# Nanobody variants against L-rhamnose mutarotase

The binder covered a surface of Microbacteriaceae L-rhamnose mutarotase where helices, strands and loops brought aromatic and aliphatic side chains together with polar and charged ones. Structures and outcomes were both computed rather than measured, with each shift in binding reflecting how a structure prediction model rated that variant's interface.

Target sequence: MRVALHSMIIGGAVEGYVTHHADIPEELRVLFREAGIADWTIWRSGLHLFHLVECDDFAHAMSIVQPHPANERWQRNIGRFVDGFFGPDGEVAFSPIERVWSMKGQLSGSE

Starting nanobody (VHH, 125 residues): QVQLVESGGGLVQAGGSLRLSCAASGFTFENGITAWFRRAPGKEREFVAAIATARGSTYYADSVKGRFTISRDHAKNTVSLQMNSLRPEDTAVYYCAATYNFFINLKKESELKYWGQGTRVTVSA

Numbering is sequential along each chain and follows no antibody scheme. At the start, the binder's CDR3 supplied most of the interface, CDR2 reached target Ile10, Asp83 and Val92, and CDR1 hydrogen-bonded to the backbone of target Arg76. Each step changed the current lead, the best binder so far, and was compared with it.

## Step 1: Arg55Gly

Arg55Gly in CDR2 left predicted binding about the same. Arginine had rested against target Ile10, whereas glycine only grazed Ile10 and Asp83. New contacts from binder Thr53 and Phe102 to target Val82 may have offset the loss. The change was not kept.

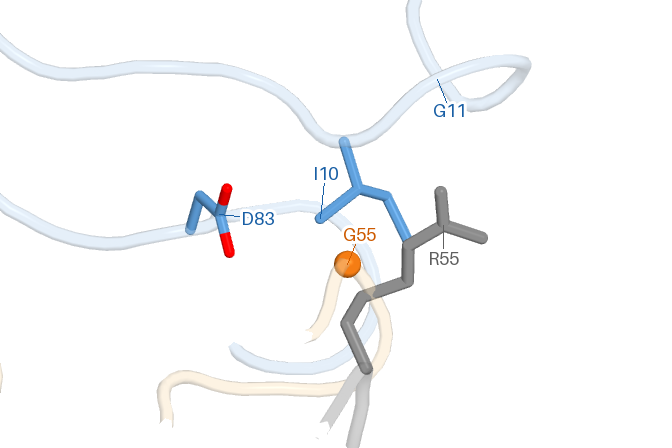
Binder Arg55Gly, with the old side chain in gray, the new residue in orange and target Ile10, Gly11 and Asp83 in blue. Throughout, dashed lines are the polar contacts of just the one model drawn; the discussion ignores those that don't recur across predictions.

## Step 2: Phe103Trp

Phe103Trp in CDR3 was predicted to be neutral. Phenylalanine sat among target Trp40, Val65, Asn71, Gln75, Phe85 and Phe94. Tryptophan retained most of these neighbors and added Phe32, Met62 and Gln66, suggesting a pocket with room for a larger ring. Its backbone hydrogen-bonded to target Gln66, while binder Asn101 lost its bond to that residue. Phenylalanine stayed.

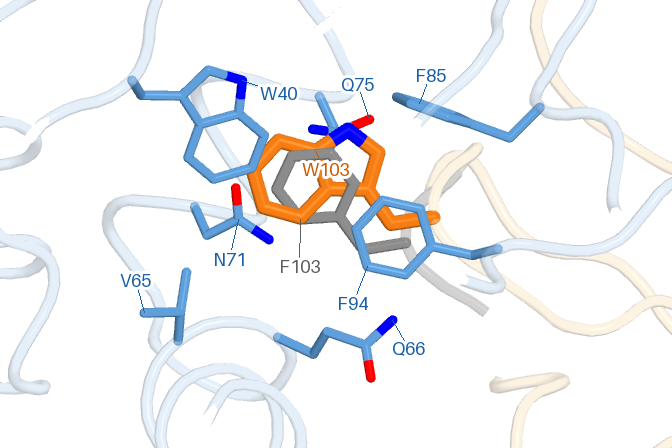
Binder Phe103Trp among target Trp40, Phe85 and Phe94.

## Step 3: Ile104Tyr

Predicted binding was weaker with Ile104Tyr in CDR3. Isoleucine had lain against target Gln66 and formed a backbone-to-backbone hydrogen bond with Phe94. The variant could not be placed reliably, leaving the cause uncertain.

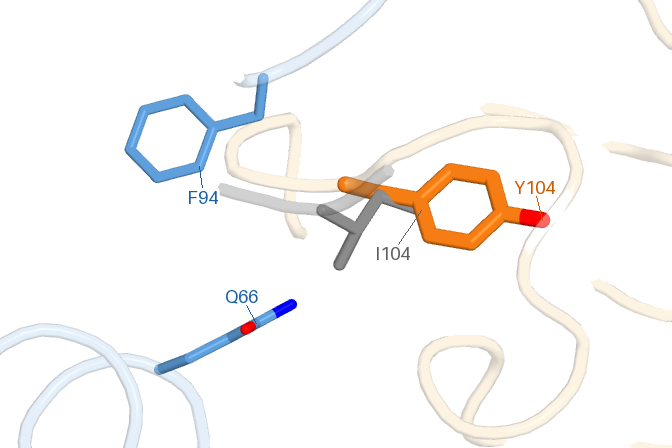
Binder Ile104Tyr with target Gln66 and Phe94.

## Step 4: Ile104Met and Asn105Phe

Together, Ile104Met and Asn105Phe were predicted to destabilize the complex. Unlike its neighbor Ile104, binder Asn105 had made no consistent target contact. No dependable binding geometry emerged, and neither change could be blamed alone.

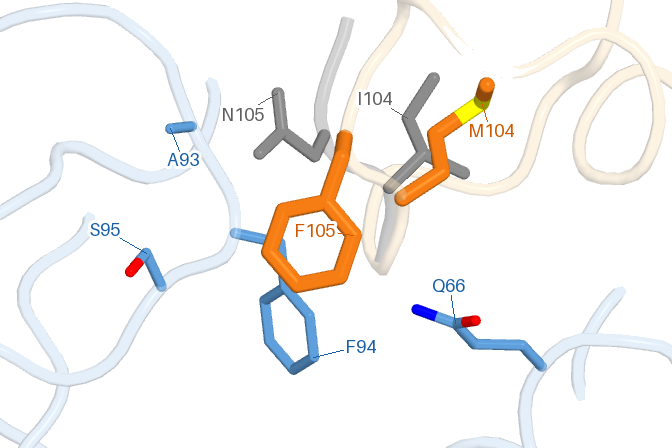
Binder Ile104Met and Asn105Phe with target Gln66, Ala93, Phe94 and Ser95.

## Step 5: Leu106Ile

Leu106Ile in CDR3 gave stronger predicted binding and became the current lead. Both side chains touched target Val92, so the contacts did not explain the gain. Isoleucine branches close to the backbone and favors extended conformations, which may have suited a position beside a target strand.

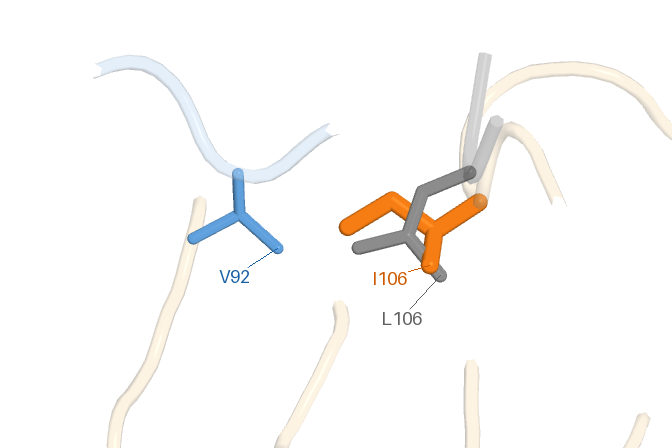
Binder Leu106Ile beside target Val92.

## Step 6: Arg55Asn

Arg55Asn weakened predicted binding. In the current lead, arginine now formed a salt bridge with target Asp83, whereas asparagine only brushed Gly11 and Asp83. Binder Asn31 also lost contact with target Gly79. Giving up the charge pair without a replacement interaction was a plausible cause.

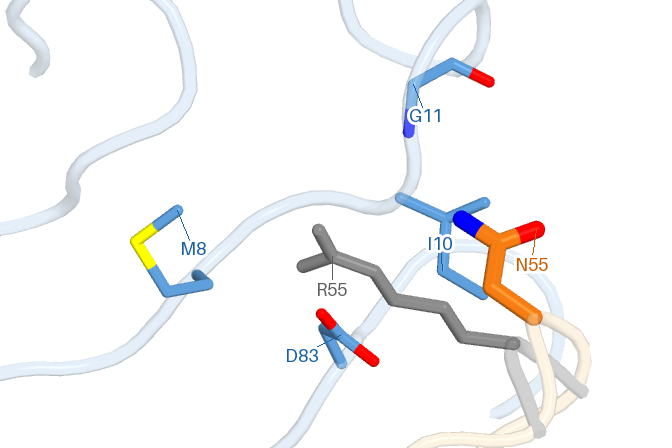
Binder Arg55Asn near target Ile10, Gly11 and Asp83.

## Step 7: Arg55Tyr and Phe103Met

The combination of Arg55Tyr and Phe103Met was predicted to destabilize the complex. Tyrosine traded the salt bridge for contacts with target Ile10 and Gly11, while binder Thr53 engaged target Asp83. Methionine no longer packed against target Trp40, Val65 or Asn71, and binder Phe102 lost its bond to target Gln75 and its contact with Phe85. The effects of the two changes could not be separated.

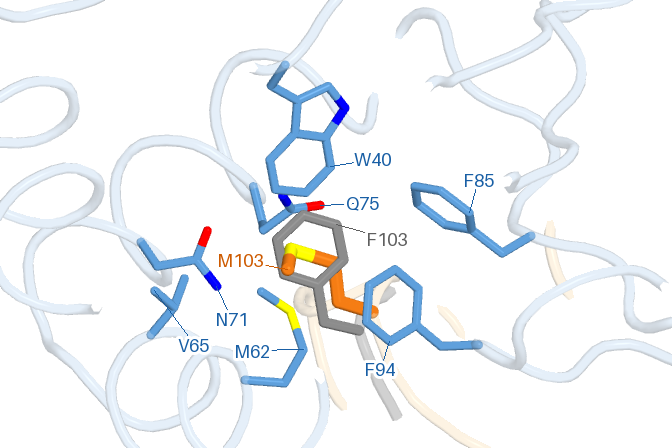
Binder Phe103Met among target Trp40, Val65, Asn71 and Phe85.

## Step 8: Arg55Ser

Arg55Ser was predicted to stabilize the complex and was carried forward. Serine replaced the salt bridge with a hydrogen bond to target Asp83 and nestled against both Asp83 and Ile10. Its hydroxyl may have satisfied the carboxylate without the cost of ordering a long, flexible side chain.

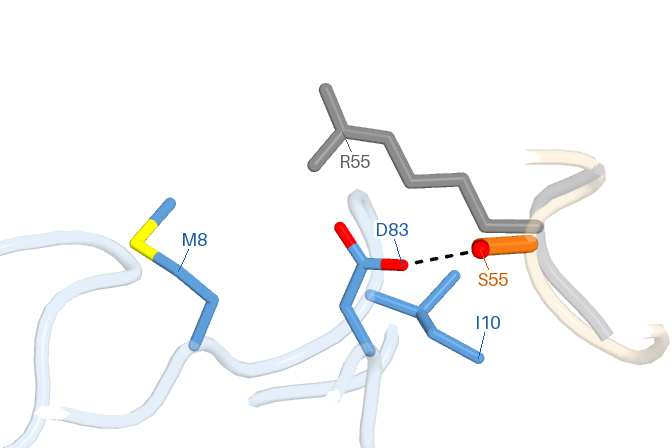
Binder Arg55Ser near target Met8, Ile10 and Asp83.

## Step 9: Phe103Gly

With Phe103Gly, predicted binding was weaker. The backbone hydrogen bond to target Gln66 survived, but packing against Trp40, Val65, Asn71, Phe85 and Phe94 disappeared. Emptying this largely hydrophobic pocket probably accounted for the loss.

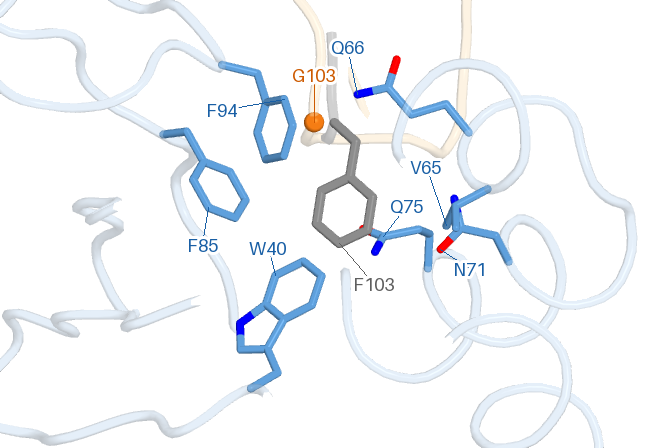
Binder Phe103Gly with target Trp40, Gln66, Phe85 and Phe94.

## Step 10: Tyr59Trp

Tyr59Trp in CDR2 made little difference to predicted binding. Tryptophan preserved the contact with target Val92 and added Phe86. Elsewhere, binder Asn105 reached target Ala93, while binder Ser55 stopped packing against target Asp83. The larger ring brought no net benefit and was not adopted.

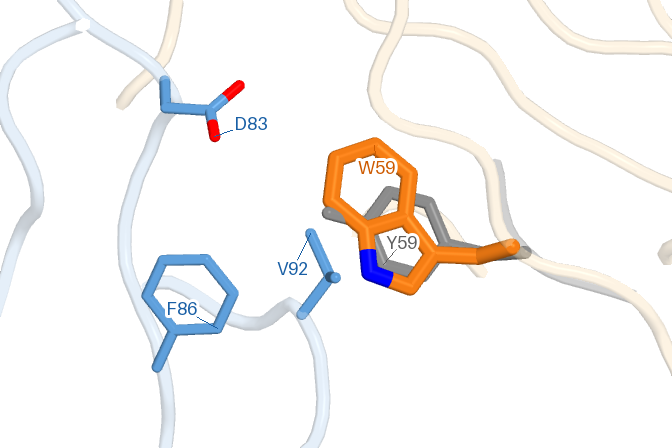
Binder Tyr59Trp near target Asp83, Phe86 and Val92.

## Step 11: Phe102Tyr

Predicted binding held steady with Phe102Tyr in CDR3. Both rings lay across target Gly79, Val82, Asp83, Gly84 and Phe85, and both backbones hydrogen-bonded to Gln75. Tyrosine added a bond to the backbone of target Gly79, perhaps only repaying the cost of removing its hydroxyl from water. Phenylalanine was retained.

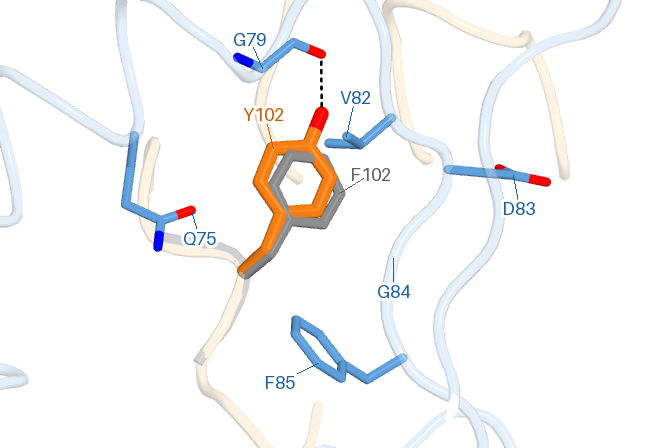
Binder Phe102Tyr with target Gln75, Gly79, Gly84 and Phe85.

## Step 12: Phe102Gly

Phe102Gly was predicted to destabilize the complex. Only the backbone bond to target Gln75 remained at this position. Glycines such as target Gly79 and Gly84 leave backbone exposed for a flat ring to cover, and losing that cover was the likely cost.

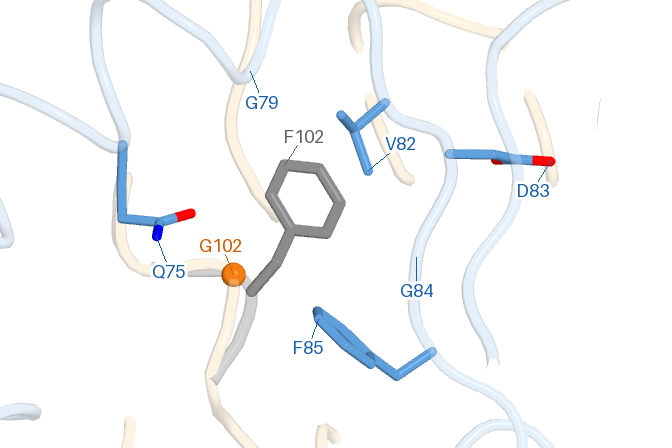
Binder Phe102Gly with target Gln75, Gly79, Gly84 and Phe85.

## Step 13: Ser55Tyr

Predicted binding was far weaker with Ser55Tyr. Serine had touched target Ile10 and hydrogen-bonded to Asp83, but the variant's placement was too uncertain to assign contacts. A rigid ring may have been unable to reproduce that bond, consistent with its lack of contact with target Asp83 in step 7.

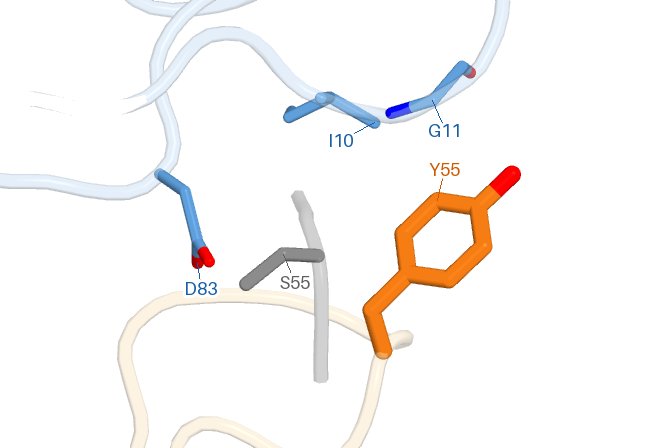
Binder Ser55Tyr, laid onto the earlier design's pose, with target Ile10, Gly11 and Asp83.

## Step 14: Ala52Val and Phe103Asn

Pairing Ala52Val in CDR2 with Phe103Asn left predicted binding essentially unchanged. Valine pressed against target Asp83, which alanine had scarcely reached. Asparagine gave up most of the pocket packing, but kept target Phe94 and the backbone bond to Gln66, and added a hydrogen bond to Gln75. That bond or the valine may have compensated for the missing ring. Neither change was kept.

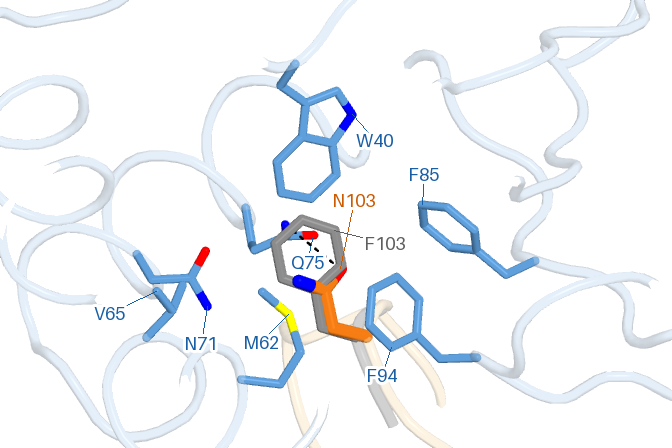
Binder Phe103Asn among target Trp40, Gln75, Phe85 and Phe94.

## Step 15: Ala52Ile

Ala52Ile strengthened predicted binding and entered the current lead. Isoleucine turned a marginal contact with target Asp83 into steady packing, although binder Ser55 lost its own packing there. Binder Ala54 and Asn105 gained contacts with target Arg80 and Ala93, respectively. The larger side chain probably filled a gap beside the target loop.

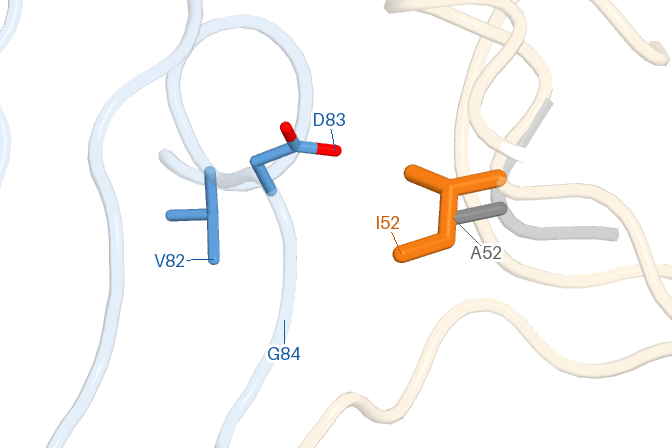
Binder Ala52Ile beside target Val82, Asp83 and Gly84.

## Step 16: Lys107Arg and Leu112Tyr

Lys107Arg and Leu112Tyr, both in CDR3, were jointly predicted to stabilize the complex and were carried forward. Neither position held a consistent target contact immediately before or after, and binder Asn101 lost its bond to the backbone of target Gln66. The contacts did not explain the gain, and neither change could be credited alone.

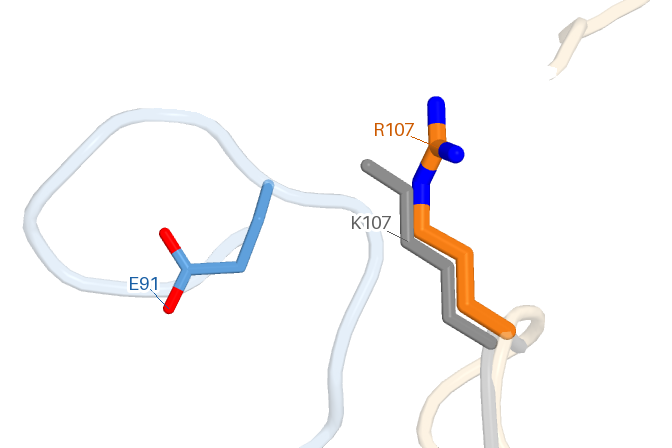
Binder Lys107Arg with target Glu91.

## Step 17: Phe102Ser

Phe102Ser was predicted to destabilize the complex severely. Serine kept the backbone bond to target Gln75 and added a side-chain bond, but abandoned the packing against Gly79, Val82, Gly84 and Phe85. Binder Phe103 also lost contact with target Gln75, suggesting that the disturbance spread to the adjacent pocket.

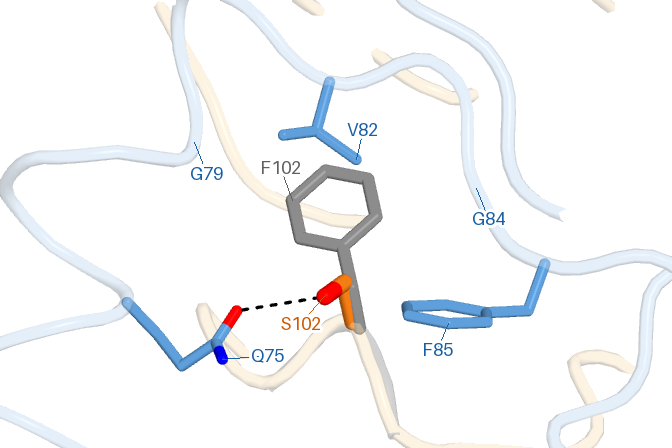
Binder Phe102Ser with target Gln75, Gly79, Val82 and Phe85.

## Step 18: Phe103Tyr

No appreciable shift in predicted binding followed Phe103Tyr. Tyrosine occupied the same pocket, exchanged target Val65 for Met62 and added a hydrogen bond to Gln75. The ring appeared to serve equally well with or without a hydroxyl, and the current lead stood.

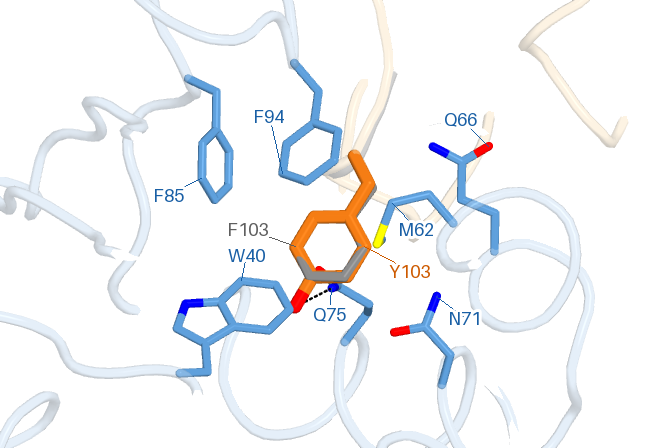
Binder Phe103Tyr among target Trp40, Met62, Gln75 and Phe94.

## Step 19: Phe102Asn

Phe102Asn led to weaker predicted binding. Asparagine bonded to target Gln75 through both backbone and side chain and still touched Phe85, but lost Gly79, Val82 and Gly84. As with serine, an extra polar bond apparently could not replace the ring's broad contact.

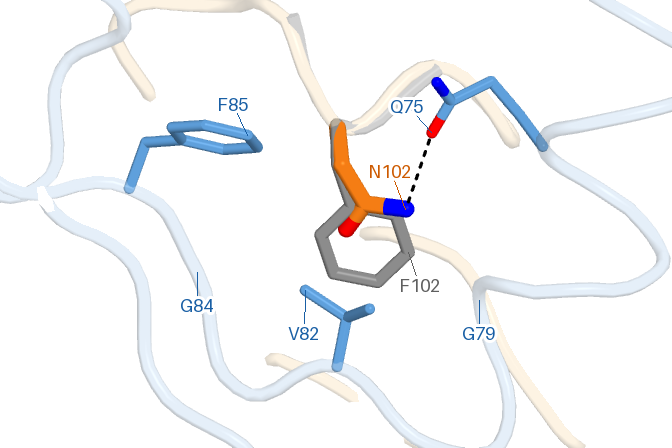
Binder Phe102Asn with target Gln75, Gly79, Val82 and Phe85.

## Ala52Ile, Arg55Ser, Leu106Ile, Lys107Arg and Leu112Tyr combined

The best design overall carried these five changes. Its predicted binding was far stronger than that of the starting nanobody, and its interface was modelled with confidence.

Final sequence: QVQLVESGGGLVQAGGSLRLSCAASGFTFENGITAWFRRAPGKEREFVAAIITASGSTYYADSVKGRFTISRDHAKNTVSLQMNSLRPEDTAVYYCAATYNFFINIRKESEYKYWGQGTRVTVSA

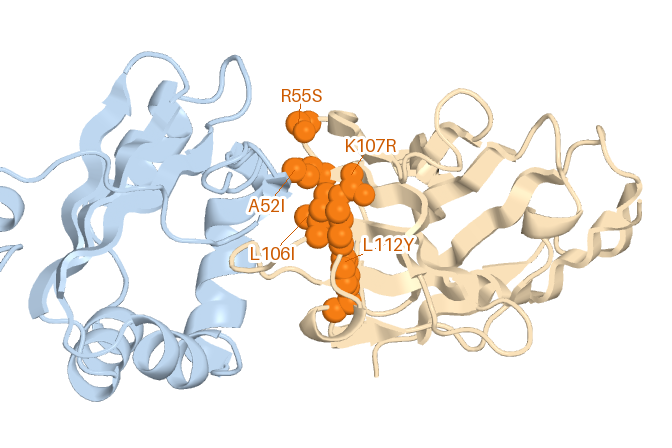
The final complex, with the target in pale blue, the binder in pale orange and side chains that differ from the start as orange spheres.

## What the predictions favored

The predictions favored an aromatic ring, phenylalanine or tyrosine, at binder position 102, spread over target Gly79, Val82, Gly84 and Phe85. At binder position 103, phenylalanine, tyrosine and tryptophan all suited the pocket lined by target Trp40, Phe85 and Phe94. Asparagine was tolerated there, but was tested only alongside Ala52Val. Isoleucine was preferred at binder positions 104 and 106, whose backbones hydrogen-bonded to those of target Phe94 and Val92.

Around target Asp83, the favored binder arrangement combined aliphatic packing from Ile52 with a short hydrogen-bond donor, Ser55, beside the unchanged Ser57. Binder Arg107 and Tyr112 were favored as a pair, for no evident contact reason.

The predictions argued against glycine or small polar residues at binder position 102, glycine at 103, tyrosine at 104, methionine at 104 combined with phenylalanine at 105, and asparagine or especially tyrosine at 55.